User: The target is a HigA family addiction module antidote protein from Parabacteroides: MGNLGYSFIPYHPGELLKEELECRKIKQKDFALKIGISTTLLNDILNAKRPVTAEFALLMEAALGINADLLVKMQARYTMQVARANEKNQTRWQKIREICASLL
The starting minibinder, our current lead, is: SEEEEAQEMLEEFKQLAAQSAERIREGKRRGTSEGEDAFIAFLNAYKHYSENSPPSYQPDYKAIARKIKRIQDQ

A model of the two together, with the target as the first chain:
Amino acid sequence: MGNLGYSFIPYHPGELLKEELECRKIKQKDFALKIGISTTLLNDILNAKRPVTAEFALLMEAALGINADLLVKMQARYTMQVARANEKNQTRWQKIREICASLL
Amino acid sequence: SEEEEAQEMLEEFKQLAAQSAERIREGKRRGTSEGEDAFIAFLNAYKHYSENSPPSYQPDYKAIARKIKRIQDQ
């Protein structure tokens, strides 16, 4: 059974970075030490527990050559995908639309 | 049946990857964001197909994804 064009599983930019480090055979601990950030912070981002910020994206571009603007765009898309998939938010948004209808 | 389904998923993914590569290259040529959008959509598909395939297929998925990542980096 195949899907025609779309995946519903969001891809966090940290996953791209984690695979890149693995491909280059760079250990996370060594990398964190070399670029001056905590191992915990790096690990959390690579495991999608924290967002990629603009500052972190620029650090990754400097260290790995990966385009920082792309990473920031990926994070924004990920954040929206996760938020839109949350069904509880749909009810909340509809209520807000009703309350704020006079502002339109 | 399980093996046939897994192989069919891999072939679908290969077709998606080829289409993504074309769109990435085209977006780079035209100087538009379409290439980045195609790359991000590809990564979502990569995660979907690889997570729903047997572990023995992971090297195949990773190899294809590496090729697409290299095209994006060019």
């Amino acid at each position: 059974m195949g899907n025609l064009g779309y995946s519903f599983i969001p891809y966090h930019p940290g996953e791209l970075l984690k695979e890149e480090l693995e491909c280059r055979k760079i250990k996370q601990k060594d990398f964190a030490l070399k670029i001056g950030i905590s191992t915990t912070l790096l690990n959390d981002i690579l495991n999608a527990k924290r967002p990629v910020t603009a500052e972190f994206a620029l650090l990754m571009e400097a260290a790995l050559g990966i385009n920082a603007d792309l990473l920031v765009k990926m994070q924004a898309r990920y954040t929206m995908q996760v938020a839109r998939a949350n069904e509880k938010n749909q009810t909340r948004w509809q209520k807000i639309r009703e309350i704020c209808a006079s502002l339109l | 049946s399980e093996e046939e389904e897994a192989q069919e998923m891999l072939e679908e993914f290969k077709q998606l990857a080829a289409q993504s590569a074309e769109r990435i290259r085209e977006g780079k040529r035209r100087g538009t964001s379409e290439g980045e959008d195609a790359f991000i959509a590809f990564l979502n598909a990569y995660k979907h197909y690889s997570e729903n395939s047997p572990p023995s297929y992971q090297p195949d998925y990773k190899a294809i994804a590496r090729k697409i990542k290299r095209i994006q980096d060019q």
Where do they meet?

Reply: Mainly along binder helix 2. Its Phe39, Ile40 and Leu43 cover a hydrophobic patch formed by target Tyr11, Leu16, Leu70 and Met74. On one side, binder Glu36 and Asp37 meet positive charges; on the other, binder Lys47 and, from helix 3, Lys69 meet negative ones. All structures and binding effects here are computed predictions, not laboratory measurements.

User: How would you describe the impact of the binder substitution L43I?

Reply: Strongly negative, the prediction says. Binder Leu43 rests against target Tyr11 and Met74, whereas isoleucine reaches only Tyr11. Branching nearer the backbone may fit this patch poorly.

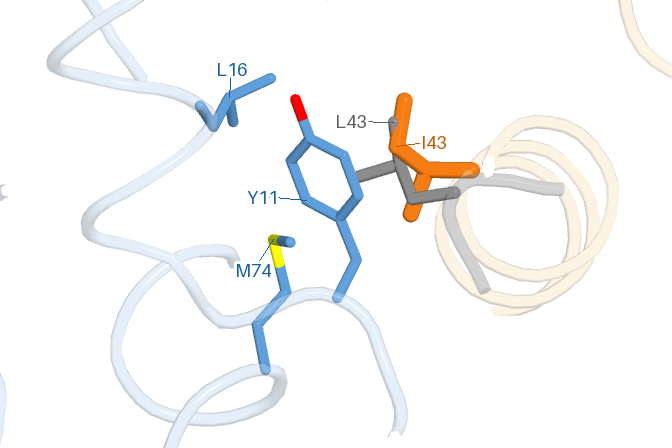
L43I beside target Tyr11, Leu16 and Met74, with the old side chain gray, the new orange and target residues blue. In every panel, a dashed line is a polar contact in that particular model; the text goes by what most predictions agree on, which may be fewer bonds.

User: Briefly: E36Y, N44Q and E51L together, and binding?

Reply: They are predicted to impair it greatly. No reliable bound arrangement emerges. Losing binder Glu36's salt bridge to target Lys73 could matter, but this trial cannot separate the substitutions.

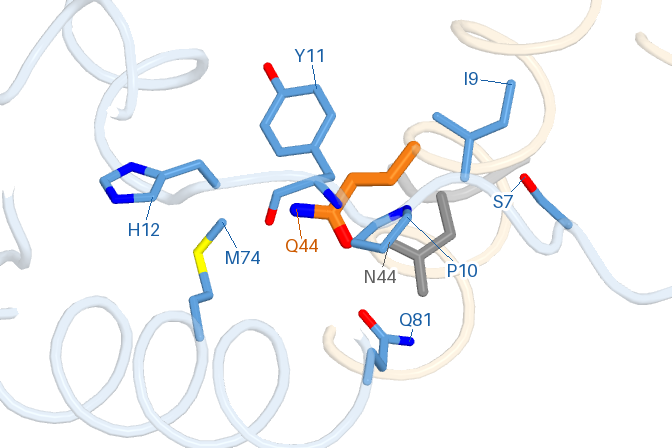
N44Q overlaid on the earlier pose, near target Ile9, Pro10 and Tyr11.

User: Does K47L weaken the interaction?

Reply: Yes, predicted binding is far weaker, with the binder's placement uncertain. Binder Lys47 lies against target Ile9 and Tyr11, hydrogen-bonds to Pro10's backbone and pairs with Glu15. Leucine can make neither polar link, a likely cause.

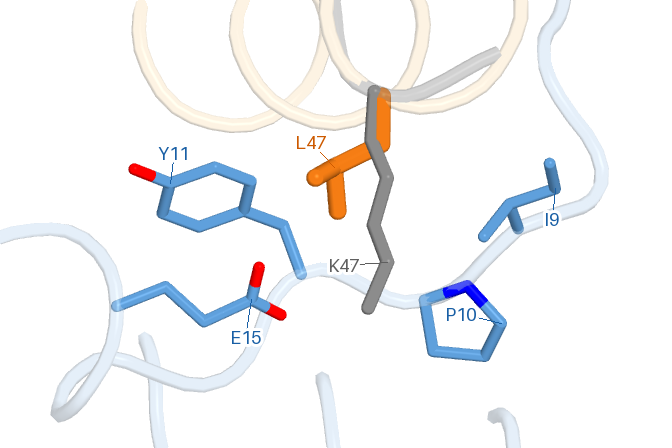
K47L overlaid on the earlier pose, with target Ile9, Pro10, Tyr11 and Glu15.

User: How does D37Q alter recognition of the target?

Reply: Predicted recognition worsens sharply, leaving no dependable pose. Binder Asp37 forms salt bridges with target Lys73 and Arg77, and a longer, neutral glutamine probably suits that basic surface less well.

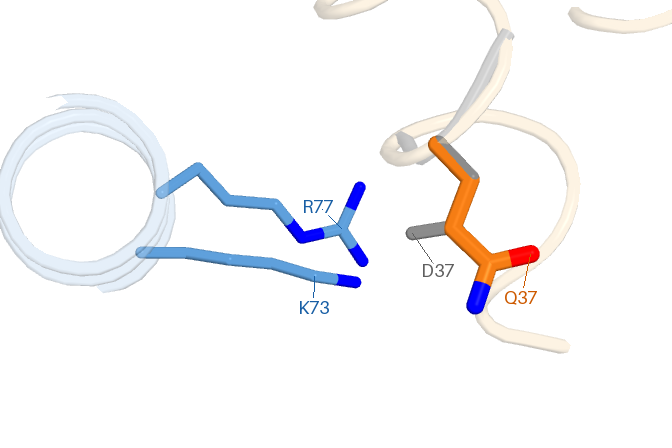
D37Q overlaid on the earlier pose, with target Lys73 and Arg77.

User: What impact does E51K have?

Reply: Negligible, as modelled, so it is not kept. Binder Glu51 only grazes target Ile9 and lysine finds no lasting partner, which may be why reversing the charge is tolerated.

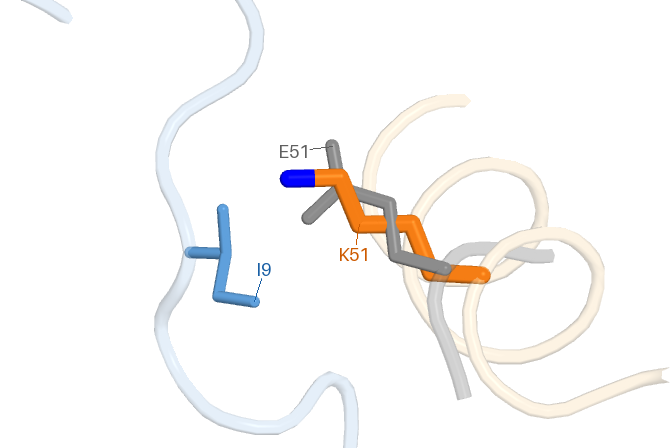
E51K beside target Ile9.

User: Briefly: E12R, I40M and Y46M?

Reply: Little predicted effect, and the current lead stays. Binder Met40 keeps isoleucine's contacts with target Lys73, Met74 and Arg77 but misses Leu70. Binder Met46 retains target Tyr11 without the hydrogen bond to Glu19, while binder position 12 remains unengaged. Binder Asp37's salt bridges disappear, perhaps offset by new hydrogen bonds from binder Asn44.

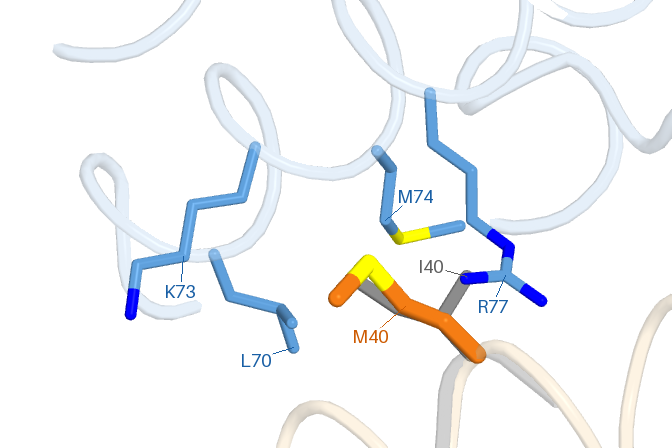
I40M among target Leu70, Lys73, Met74 and Arg77.

User: Do E12A, L43F and N52S weaken the interaction?

Reply: Yes, severely in the prediction, which cannot place the binder reliably. Of the replaced residues, only Leu43 sits firmly against the target, at Tyr11 and Met74. Phenylalanine might crowd that spot, though its effect is not isolated.

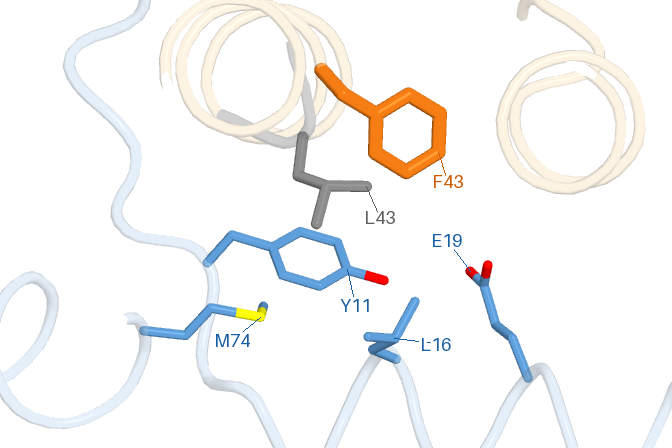
L43F overlaid on the earlier pose, near target Tyr11, Leu16 and Met74.

User: How does A45K alter recognition?

Reply: Predicted recognition is essentially unchanged, so alanine stays. Neither side chain steadily touches the target. Neighbouring binder Asn44 trades its hydrogen bond to target Tyr11's backbone for bonds to Ile9's backbone and Gln81, apparently an even exchange.

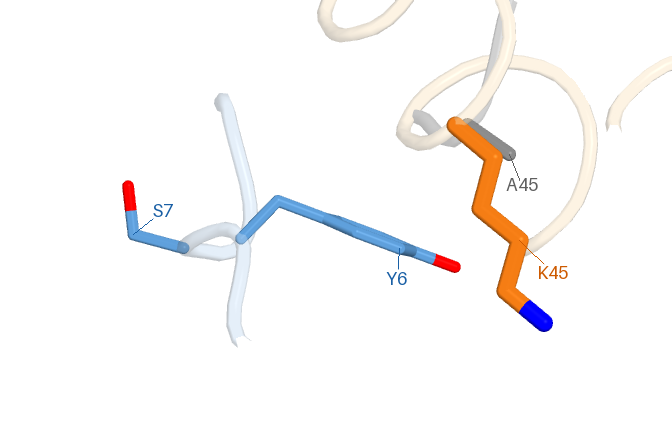
A45K near target Tyr6 and Ser7.

User: How would you describe the impact of Y46R, K47E and R66M?

Reply: Very negative, by prediction. Binder Glu47 loses lysine's links to target Pro10 and Glu15, and plausibly repels the latter. Binder Arg46 leaves target Tyr11 but forms a salt bridge with Glu19, and binder Met66 still touches target Cys23. Given K47L, the charge reversal is the main suspect.

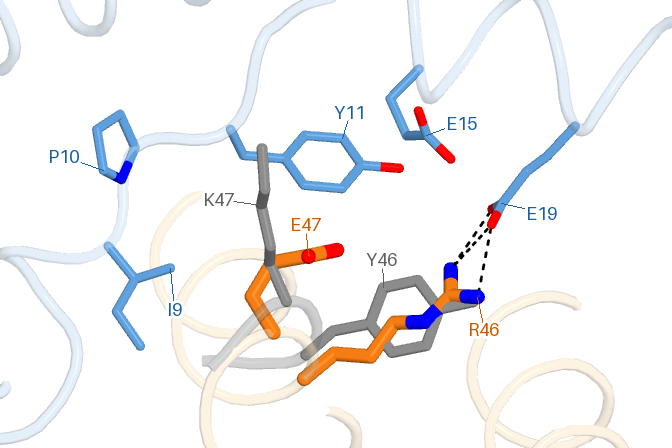
K47E and Y46R with target Ile9, Pro10, Tyr11, Glu15 and Glu19.

User: Briefly: E12W and binding?

Reply: It greatly impairs predicted binding, and no trustworthy pose remains. Binder Glu12, on helix 1, has no stable target contact to lose, so the contacts do not explain this.

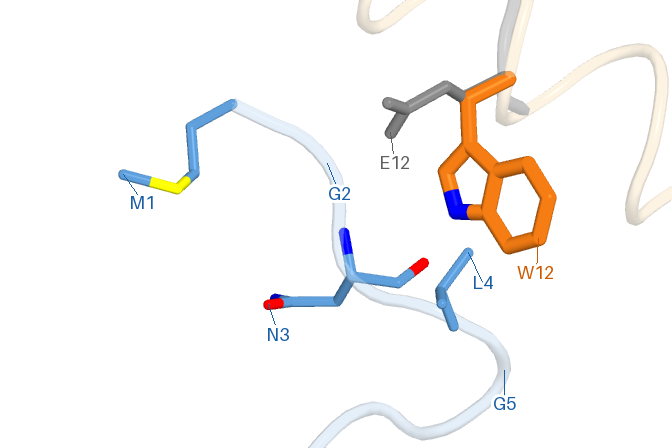
E12W overlaid on the earlier pose, near target Met1 through Gly5.

User: Do E36I, D37A and Y46W weaken the interaction?

Reply: Yes, it is computed to be much weaker, with uncertain geometry. The binder loses the acids that pair with target Lys73 and Arg77, and gains bulk where it met target Tyr11 and Glu19. Either change could contribute.

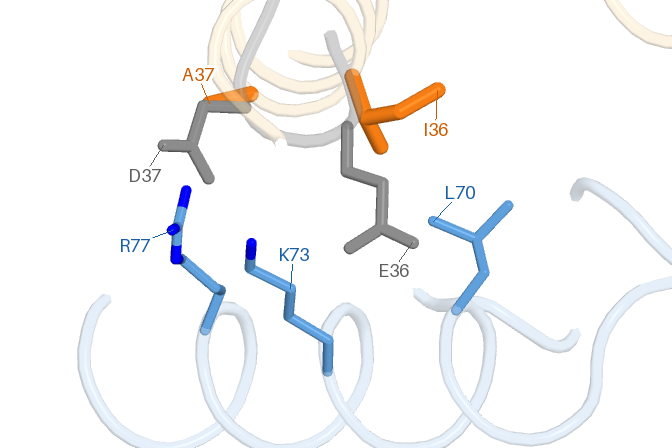
D37A and E36I overlaid on the earlier pose, with target Leu70, Lys73 and Arg77.

User: How do D37I, F39Y and K47R alter recognition?

Reply: Modelled recognition becomes far worse, and the binder docks differently. Its residue 37 leaves target Lys73 and Arg77 for Arg24, its residue 39 loses target Leu16 and Leu70, and its residue 47 pairs with target Glu19 instead of Glu15. No single substitution can be blamed.

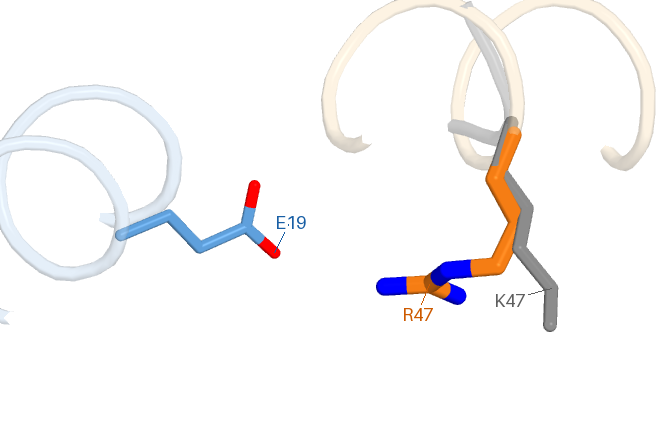
K47R near target Glu19, with the old binder overlaid on the new pose.

User: What is the impact of L16K, S33E and K69H?

Reply: Negative, according to the prediction. Binder Glu33 gains a salt bridge to target Lys73, and binder Lys16 brushes target Gly5. Binder His69 keeps target Leu16 but loses the salt bridge to Glu19, while binder Asn44 releases target Tyr11's backbone. The losses may outweigh the gains.

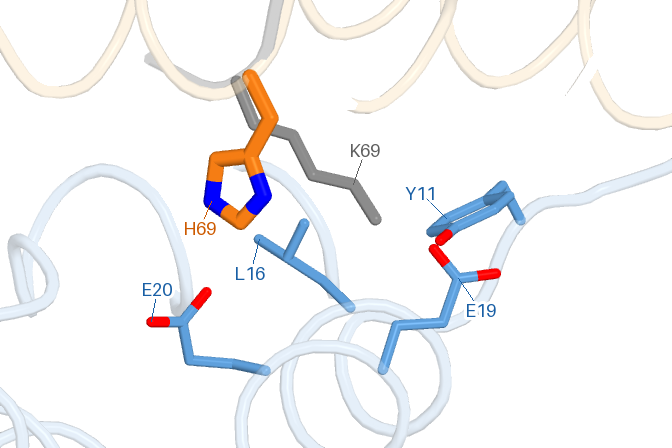
K69H with target Tyr11, Leu16, Glu19 and Glu20.

User: Briefly: F39W and binding?

Reply: It is expected to impair binding badly, and the pose is doubtful. Binder Phe39 nestles against target Leu16 and Leu70, where tryptophan's larger ring system may not fit.

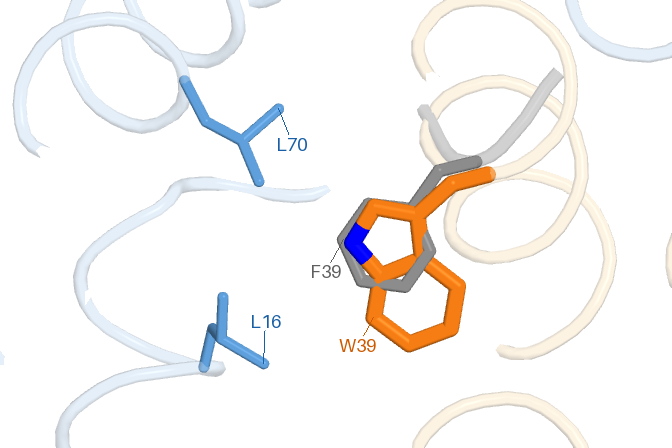
F39W with target Leu16 and Leu70.

User: Does F39K weaken the interaction?

Reply: Yes, predicted binding falls steeply, without a convincing complex. Lysine would put a charge against those same target leucines. Together, these trials suggest that both size and hydrophobicity matter here.

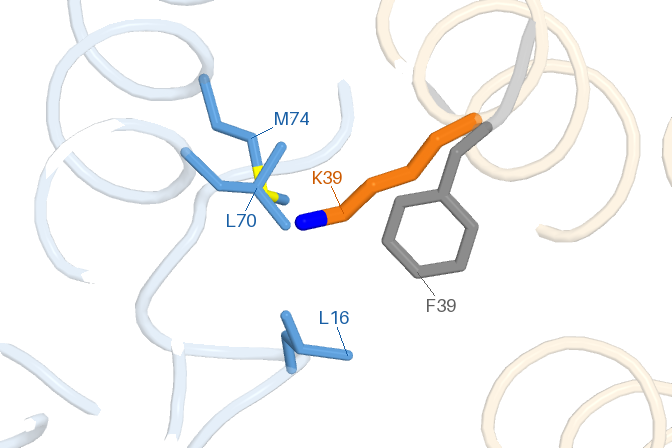
F39K overlaid on the earlier pose, with target Leu16, Leu70 and Met74.

User: How does S33K alter recognition?

Reply: Computed recognition worsens greatly, with no clear docking position. Binder Ser33 only skims target Lys73, but a long, positive lysine could be repelled there.

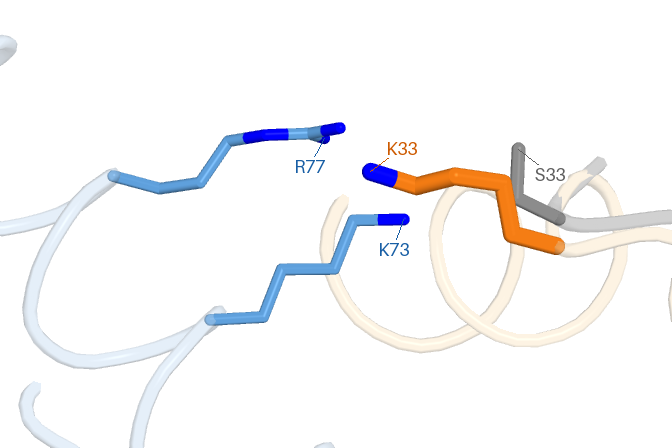
S33K overlaid on the earlier pose, with target Lys73 and Arg77.

User: How would you describe the impact of N44Q alone?

Reply: Positive, the prediction says, and it becomes the current lead. Binder Asn44 hydrogen-bonds to target Tyr11's backbone; glutamine, one carbon longer, instead bonds to Ile9's backbone and lies against Tyr6 and Ser7. The pose shifts, bringing binder Leu16 onto target Leu4 and binder Ala45 onto target Tyr6, while binder Tyr46 leaves target Tyr11. The added reach seems to engage more of the target's N-terminal loop. The earlier setback with N44Q therefore probably involves E36Y, E51L or the combination.

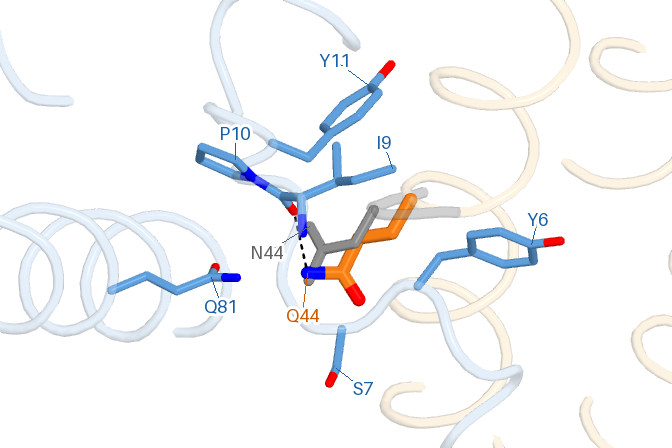
N44Q with target Tyr6, Ser7, Ile9 and Tyr11.

User: Briefly: E36D, Y46R and E51Q on top of that?

Reply: They improve predicted binding and all join the current lead. Binder Arg46 replaces tyrosine's hydrogen bond to target Glu19 with a salt bridge, and binder Lys62 now touches that glutamate too. Binder Asp36 keeps target Leu70 but no longer pairs with Lys73, and binder position 51 stays free. Better charge matching may explain the gain, though no trial isolates it.

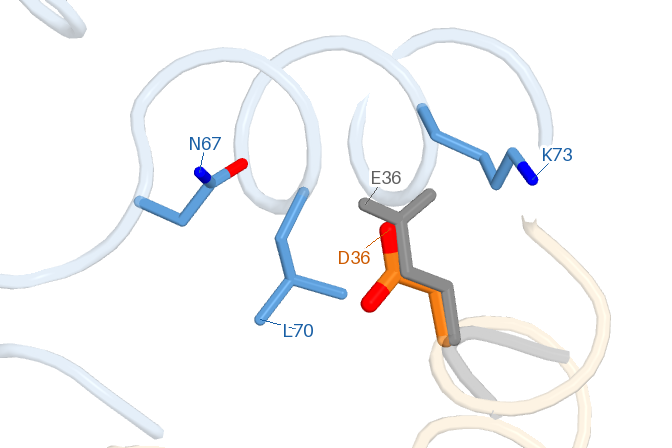
E36D with target Asn67, Leu70 and Lys73.

User: Do S1G, S33P and I40A weaken the interaction?

Reply: Yes, it is predicted to be far weaker than with the current lead. Binder Ile40 spans target Leu70, Lys73, Met74 and Arg77, whereas alanine reaches only Arg77. Contacts at the other substituted positions are unchanged. Lost packing is a plausible cause, though proline could also disturb helix 2.

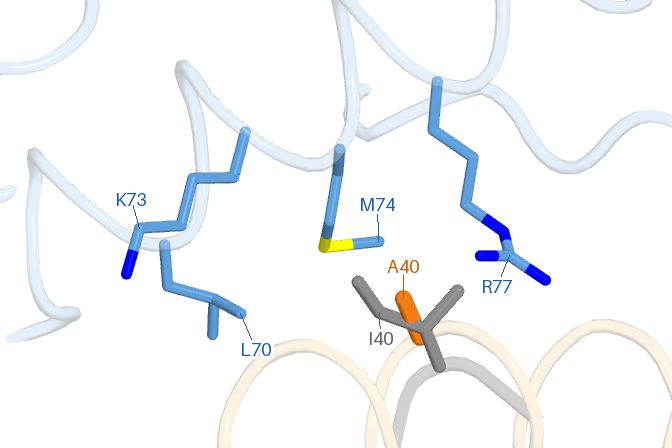
I40A with target Leu70, Lys73, Met74 and Arg77.

User: Which design is best overall?

Reply: The one carrying E36D, N44Q, Y46R and E51Q, with a confidently modelled interface and far better predicted binding than the start: SEEEEAQEMLEEFKQLAAQSAERIREGKRRGTSEGDDAFIAFLQARKHYSQNSPPSYQPDYKAIARKIKRIQDQ

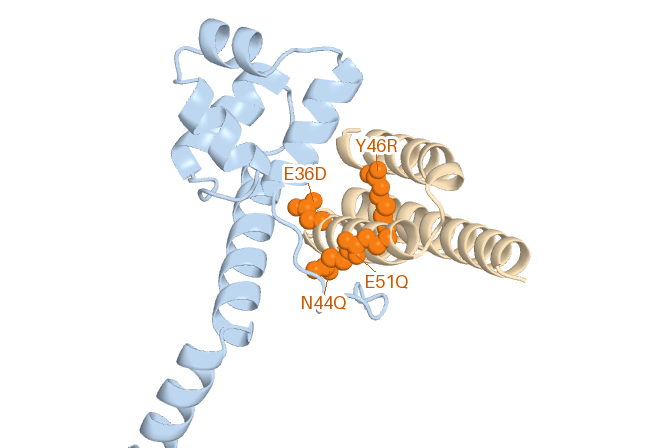
The final complex, target pale blue and binder pale orange, with side chains that differ from the start as orange spheres.

User: What does this target want from a binder?

Reply: The predictions favor a closely fitted hydrophobic centre: binder Phe39 against target Leu16 and Leu70, binder Leu43 against target Tyr11, and a sizeable nonpolar residue such as binder Ile40 over target Met74.

Around it, they favor complementary charges, with binder Asp37 facing target Lys73 and Arg77, and binder Lys47 pairing with target Glu15. In the best design, binder Arg46 also meets target Glu19, and binder Arg66 and Lys69 meet target Glu20. Glutamine at binder position 44 supplies an amide that reaches the backbone of the target's N-terminal loop.

On the binder, they argue against extra bulk or positive charge at 39, isoleucine at 43, removing the charge at 37 or 47, lysine at 33 and tryptophan at 12. Shrinking residue 40 also looks risky, though that evidence comes from combined substitutions.